# Reading a nanobody interface with a NIPSNAP protein

Our target is a bacterial NIPSNAP protein, possibly a single domain of it: MPFLVRAFPVLPGKENQLRQMATELAGPRTESVGGFYRNLGVSHESWFLQKTPQGDFIIVITQIDNAEKRAEEYAVRDDGFTEWFKARVRSLSGIDPDTQPLGPPTEQIFEWKPR

Our starting binder is a nanobody of 126 residues: QVQLQESGGGLVMTGGSLRLSCAVSGRAFDSLVVAWFRQAPGKEREFVSGMLVGWGSTYSADSVKDRFTISRDKTKNTVYLQMNSLKPEDTAVYYCAASENYGAFFEGKPSEFDYWGQGTQVTVSS

Folding the sequences together gives this model.
């Protein structure tokens, strides 16, 4: 049930490479990323690119239990797919997923649901 | 508001290393963009490396990205520039700068930064 919502910077000039990563995850890497998310307890993840005149962010929405524990597990994993994923995160966002995989925390301040 | 103090400059031989430090005063450290700029004699101030502190996201100029690494210590409110494999063309005054506007991280222009340190000299000899 819990959603983890994060925004990460997209480094200048990296939009096309980010879109290529998404295409690769939806195509030839679909089974690998499926296994990766399942192992981390992720039931849903979506990426939204927000473009602004002053810089771009990717907004990541993840449905996951115990996100802090799972982020620690992700940070120490070194299998081939995880290392590929982390390398893309580093080059596209400048973030080091081994040390700060979640970025600054967010707080849900409103939610509406149908009955 | 925000105050910056650089240290760690000096004279070093070609191929050597230095680590610059930028101590940032204030409780806003995690909300800042912090960047290193340098200015060689007769040249304009140029971007070296920058950090969106709250994310730990970093970005470096192509000319230095394989040799220089920007990092931070949140417990000391300090940003570092590790400079390896130094060359004579790296000789400059190095400035630490900060901005409260995240746009400064993406643009990397001196005009986007409101707070500046006094600079520290780095001299690389043959």
């Amino acid at each position: 049930m819990p959603f983890l919502v994060r925004a990460f910077p997209v480094l200048p000039g990296k939009e096309n490479q980010l879109r290529q990563m998404a295409t690769e995850l939806a195509g030839p890497r679909t089974e690998s990323v499926g296994g990766f998310y399942r192992n981390l307890g992720v039931s849903h993840e979506s990426w939204f690119l927000q473009k602004t005149p002053q810089g771009d962010f990717i907004i990541v929405i993840t449905q996951i239990d115990n996100a802090e524990k799972r982020a620690e597990e992700y940070a120490v994993r070194d299998d081939g797919f995880t290392e590929w994923f982390k390398a893309r995160v580093r080059s596209l966002s400048g973030i080091d997923p081994d040390t700060q995989p979640l970025g600054p925390p967010t707080e849900q301040i409103f939610e509406w649901k149908p009955r | 508001q925000v105050q910056l103090q650089e240290s760690g400059g000096g004279l070093v031989m070609t191929g050597g290393s230095l680590r610059l430090s930028c101590a940032v005063s204030g409780r806003a450290f995690d909300s800042l963009v912090v960047a290193w700029f340098r200015q060689a004699p007769g040249k304009e101030r140029e971007f070296v490396s920058g950090m969106l502190v709250g994310w730990g996201s970093t970005y470096s100029a192509d000319s230095v990205k394989d040799r220089f690494t920007i990092s931070r210590d949140k417990t000391k409110n300090t940003v570092y520039l590790q400079m390896n494999s130094l060359k004579p063309e790296d000789t400059a005054v190095y400035y630490c700068a900060a901005s409260e506007n995240y746009g400064a991280f993406f643009e990397g222009k001196p005009s986007e930064f409101d707070y500046w340190g006094q600079g520290t000299q780095v001299t690389v000899s043959s």

We number residues sequentially along each chain, without an antibody scheme. Every structure and every verdict on binding here comes from calculation, and none from experiment.

The target site includes strand residues A7 to P9 and G55 to F57, with helical S93 at its edge. Loops supply V10 to P12, P53, Q54, G94, I95, Q100, G103 and P104. The nanobody reaches it mainly through two loops, CDR2 and CDR3, while its framework residue R72 hydrogen bonds to target Q100.

Each swap changes a binder residue. We compare each mutant with the parent sequence, meaning the best design so far.

## 1. W55Q/F106H

We begin with two aromatic residues. W55, in CDR2, hydrogen bonds to the backbone of target A7 and lies against A7, F8, P9, F57 and P104. F106, in CDR3, contacts target P9, Q54, G55 and F57.

The pair is predicted to weaken binding greatly, and no reliable pose emerges. Smaller, more polar side chains probably cover this largely nonpolar surface poorly, though we cannot divide the blame.

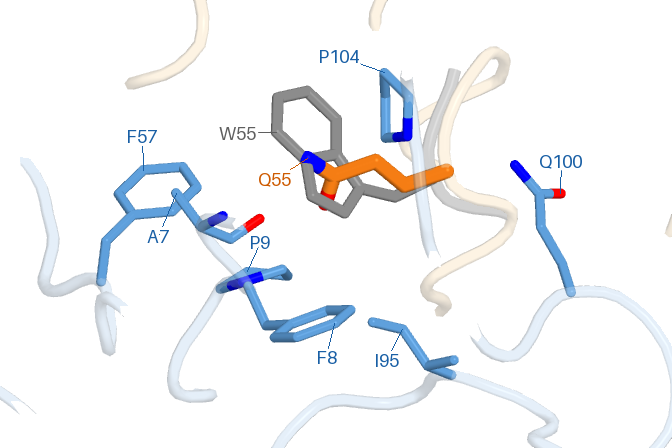
W55Q overlaid on the parent pose, with the old side chain gray, the new one orange, and target A7, F8, P9, F57 and P104 among the blue residues. In every panel, a dashed line is a polar contact in that particular model; some don't hold up in repeat predictions, and the text doesn't count them.

## 2. T58V/F106Y

T58, in CDR2, makes a backbone-to-backbone hydrogen bond with target G94, and F106 sits against target P9 and F57. One position loses a hydroxyl and the other gains one.

The calculation strongly disfavors this mutant and cannot place it with confidence. Even modest changes in polarity may matter here, but either swap could be responsible.

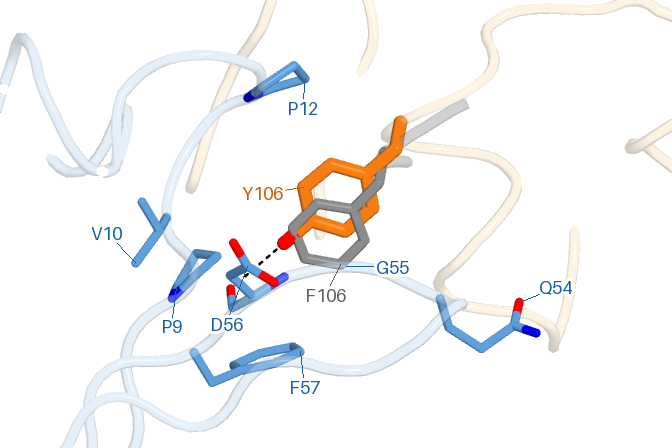
F106Y near target P9, Q54, G55 and F57.

## 3. Y59F

Now we remove just the hydroxyl from Y59, a CDR2 residue resting on target L11 and P12.

This is expected to reduce affinity, and the pose becomes uncertain. Phenylalanine keeps the ring, so the parent's packing does not explain the loss. The hydroxyl may help through water or by supporting the loop.

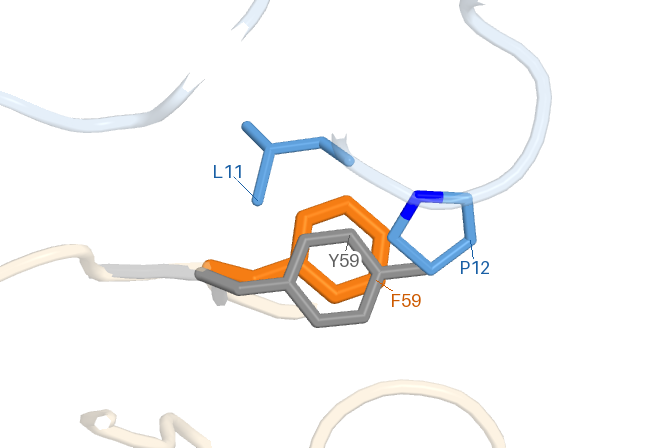
Y59F beside target L11 and P12.

## 4. L52M/G56D

Both swaps fall in CDR2, where L52 leans on target P9 and G56 only grazes target G94 and Q100.

The mutant comes out far behind in the prediction, without a dependable pose. Methionine is more flexible than leucine, and aspartate brings a charge where there was no side chain. Either might unsettle the loop.

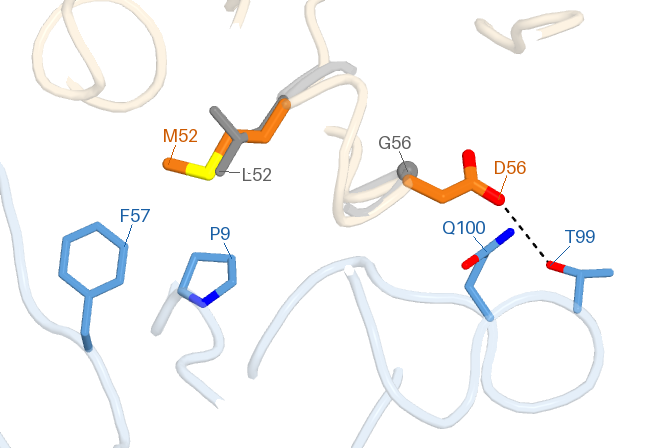
L52M/G56D with target P9, F57, T99 and Q100.

## 5. N101R

N101, in CDR3, just brushes target Q54. Here it becomes a long, positively charged arginine.

Predicted binding is essentially unchanged, and we keep the parent sequence. R101 finds no lasting contact with the target, which suggests that this position contributes little to the interface.

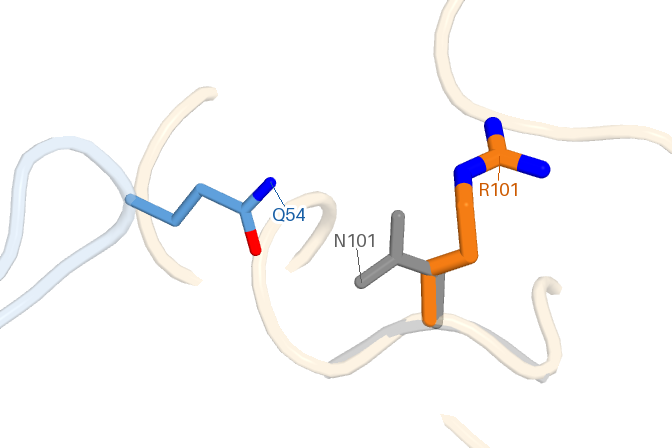
N101R and target Q54.

## 6. W55Y

We return to W55, with its hydrogen bond to the target A7 backbone and its broad packing from F8 to P104. This time the replacement is another aromatic.

By the score, tyrosine is far inferior, and its pose is unreliable. Aromatic character alone seems insufficient. Tryptophan's larger double ring probably fills the space while positioning its NH toward the backbone, a geometry tyrosine cannot copy.

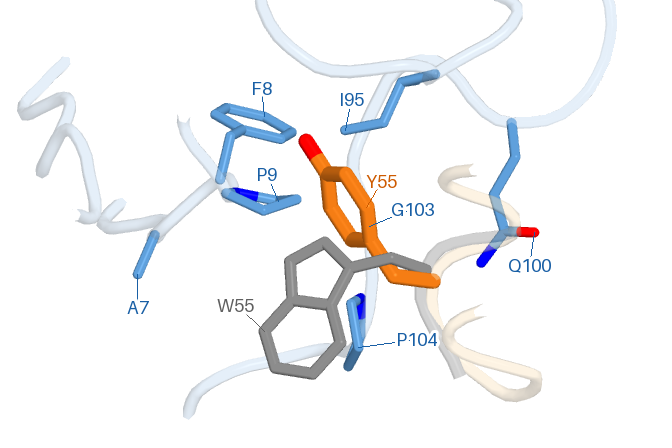
W55Y overlaid on the parent pose, near target A7, F8, P9 and P104.

## 7. S57L/F106D

S57, in CDR2, hydrogen bonds to the backbone of target S93, while F106 covers target P9 and F57. We make the polar residue greasy and the greasy one charged.

Affinity is expected to fall sharply, and the model settles on no trustworthy pose. Leucine has no side-chain hydrogen bond to offer, and aspartate is costly to bury. Both are plausible causes.

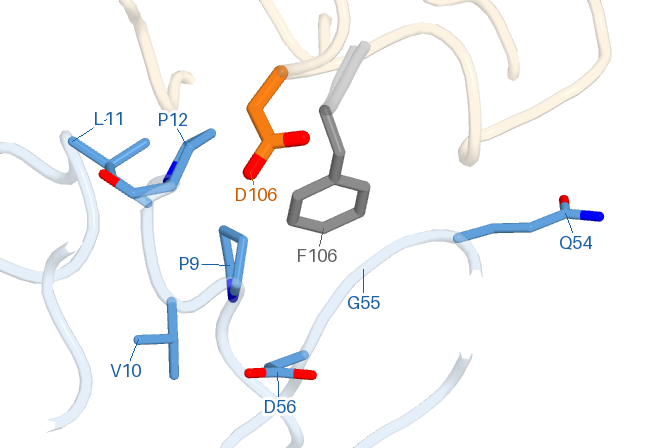
F106D overlaid on the parent pose, near target P9, Q54, G55 and D56.

## 8. T58L

Next, T58 changes alone. Its link to target G94 runs between the two backbones.

Leucine is heavily disfavored by the calculation, leaving no confident placement. It has the same backbone groups, so that contact does not explain the result. Threonine's side chain may help hold CDR2 in shape.

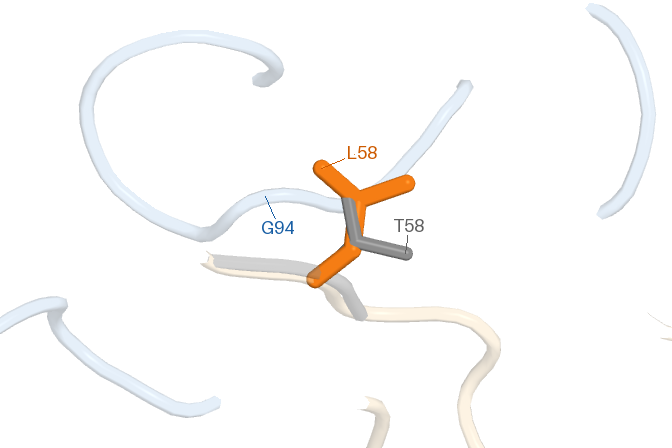
T58L overlaid on the parent pose, beside target G94.

## 9. A28T/G56A

A28, in CDR1, has no consistent contact with the target. G56, in CDR2, lightly touches target G94 and Q100.

Together these swaps are predicted to strengthen binding greatly, and this mutant becomes the parent sequence. T28 still makes no steady contact. A56 grazes target G94, I95 and Q100, and binder W55 now also packs against target I95.

Alanine may steady the loop, since it allows fewer backbone conformations than glycine. However, neither swap is tested alone, so the credit belongs to the pair.

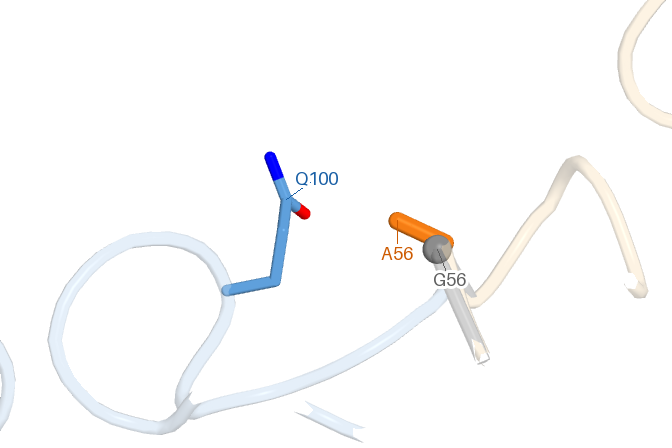
G56A beside target Q100.

## 10. G54K

Binder G54, in CDR2, hydrogen bonds through its backbone to target Q100 in the starting design. In the current parent it merely skims target P104.

Lysine puts the mutant far behind in the prediction, with no convincing pose. A flexible, charged side chain may be a poor neighbor for that nonpolar proline.

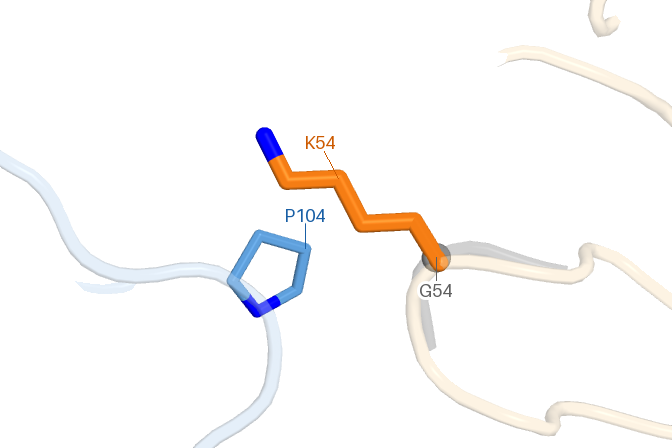
G54K overlaid on the parent pose, near target P104.

## 11. F106Y

Here F106Y appears by itself, adding a hydroxyl to the ring that contacts target P9, Q54, G55 and F57.

The swap is expected to reduce affinity substantially. Y106 lies against target P12 and G55 and hydrogen bonds to the backbone of target D56, while binder L52 loses its packing against target F57. The hydroxyl apparently draws the ring away from P9 and F57, and the new bond does not compensate.

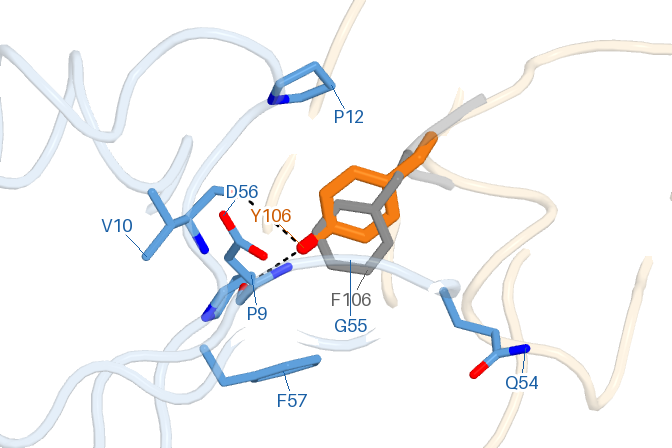
F106Y among target P9, P12, G55, D56 and F57.

## 12. G54Y/N101S

Binder G54, in slight contact with target P104, now receives an aromatic ring. N101, which has no steady partner in this parent, shrinks to serine.

The calculation rates this mutant about level with the parent sequence, which stays. Y54 packs against target P104, S101 has no stable contact, and binder L52 stops packing against target F57. Gains and losses may cancel. Since tyrosine fits here, bulk alone is unlikely to explain the lysine result.

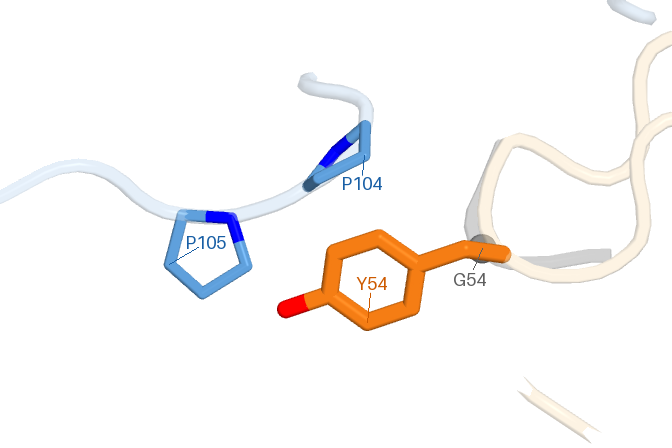
G54Y beside target P104 and P105.

## 13. T58E/F106Q

T58, backbone-bonded to target G94, becomes acidic. F106, over target P9, Q54, G55 and F57, trades its ring for an amide.

This mutant is markedly inferior by the score. E58 keeps the backbone bond, but Q106 packs only against target G55. Binder Y102 gains packing against target F57 as binder L52 loses it. The missing ring is a likely cause, although glutamate may also contribute.

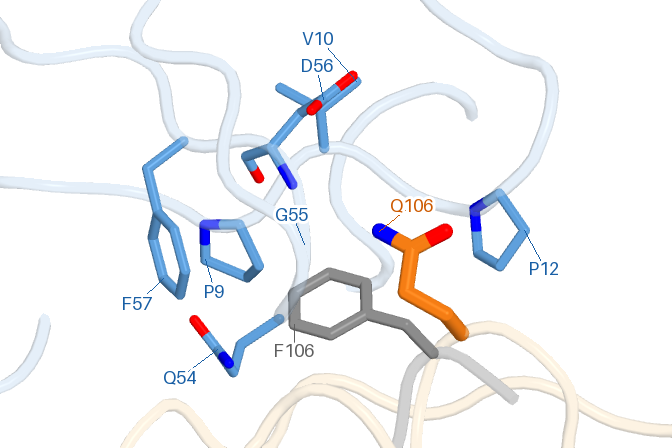
F106Q near target P9, Q54, G55 and F57.

## 14. L52I

In this parent, L52 contacts both P9 and F57 of the target. Isoleucine keeps its size and nonpolar character but moves the branch closer to the backbone.

The change is predicted to weaken binding severely, and no pose is well supported. Shape seems to matter here, as the relocated branch could crowd the loop or miss the target rings.

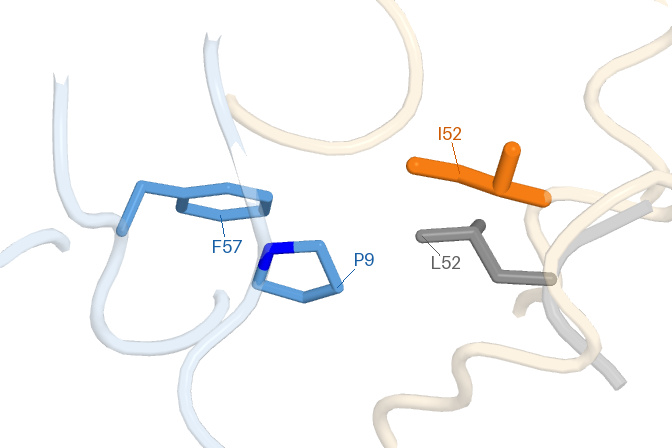
L52I with target P9 and F57.

## 15. S57D

Now S57 changes alone, replacing its hydrogen bond partner for the target S93 backbone with a carboxylate side chain.

The calculation disfavors aspartate by a wide margin and gives no reliable pose. If serine donates its hydrogen to a backbone carbonyl, charged aspartate could not do the same and would be repelled by that oxygen.

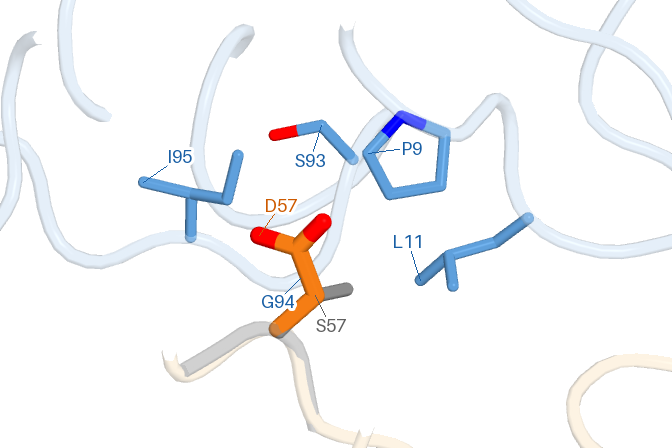
S57D overlaid on the parent pose, near target S93, G94 and I95.

## 16. N101Q/Y102Q

Two CDR3 neighbors become glutamine. N101 has no regular target contact, and Y102 makes only glancing contact with target F57.

Expected affinity drops steeply, and the placement is uncertain. Position 101 has accepted other residues, so suspicion falls on the lost tyrosine, though that swap is not isolated. Its ring may support CDR3 more than its light contact suggests.

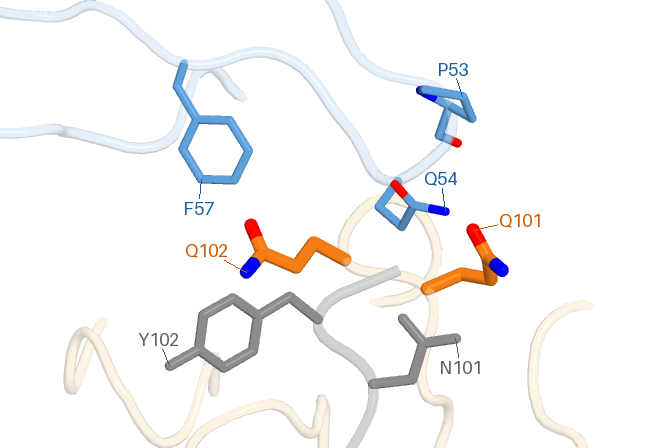
N101Q/Y102Q near target P53, Q54 and F57.

## 17. E107K

E107 follows F106 in CDR3 and has no persistent contact with the target. Lysine reverses its charge.

This mutant comes out ahead in the prediction and becomes the parent sequence. K107 now packs against target Q54, probably helped by its longer side chain. The charge reversal may contribute too, but we see no salt bridge with the target.

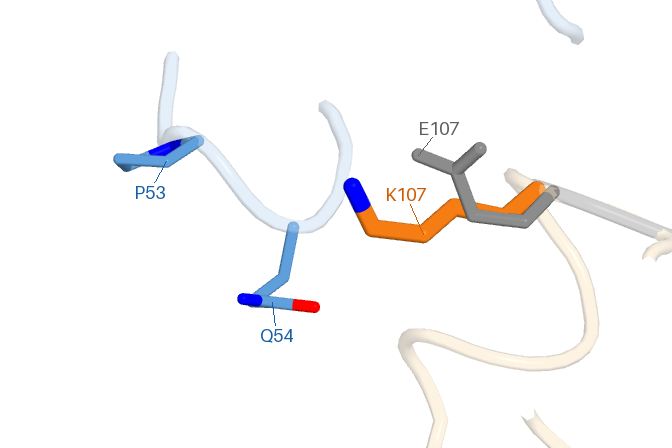
E107K beside target P53 and Q54.

## What this target wants from a binder

The best design overall carries A28T/G56A/E107K: QVQLQESGGGLVMTGGSLRLSCAVSGRTFDSLVVAWFRQAPGKEREFVSGMLVGWASTYSADSVKDRFTISRDKTKNTVYLQMNSLKPEDTAVYYCAASENYGAFFKGKPSEFDYWGQGTQVTVSS

It is predicted to bind much more strongly than the starting nanobody, and its interface is modelled with confidence. In that model, binder A56 packs against target Q100, and binder Y102 against target F57.

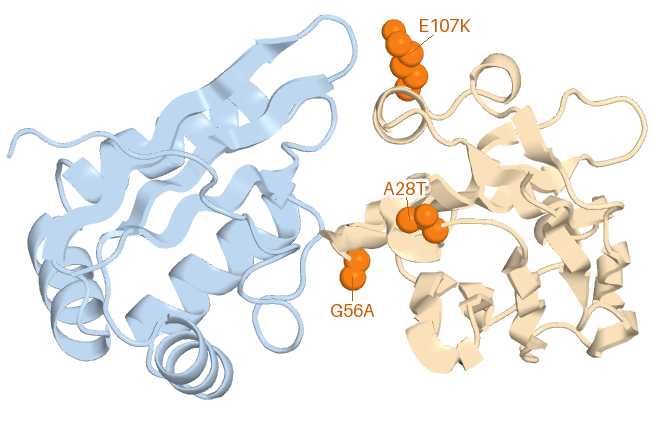
The final complex, with the target pale blue, the binder pale orange, and the side chains that differ from the start as orange spheres.

The predictions favor a closely fitted nonpolar core around target P9 and F57. On the binder, that means leucine at 52, tryptophan at 55 and phenylalanine at 106, where even the close relatives isoleucine and tyrosine fare badly. Tryptophan also supplies a hydrogen bond to the target A7 backbone and reaches target F8, I95 and P104.

Around that core, the predictions favor a small hydroxyl side chain at binder 57 for the target S93 backbone, and threonine at 58 beside target G94. Binder Y59 and F105 cover target L11. Y59 does better with its hydroxyl, F105 is untested, and Y102 appears worth keeping.

The computed gains come from outside the core: alanine at binder 56 together with threonine at 28, and lysine at 107 against target Q54. Position 101 looks permissive, and 54 can accommodate tyrosine, at least alongside N101S.

Finally, the predictions argue against lysine at 54, aspartate at 57, leucine at 58, and smaller or more polar replacements for the core aromatics, even when a replacement offers a new hydrogen bond.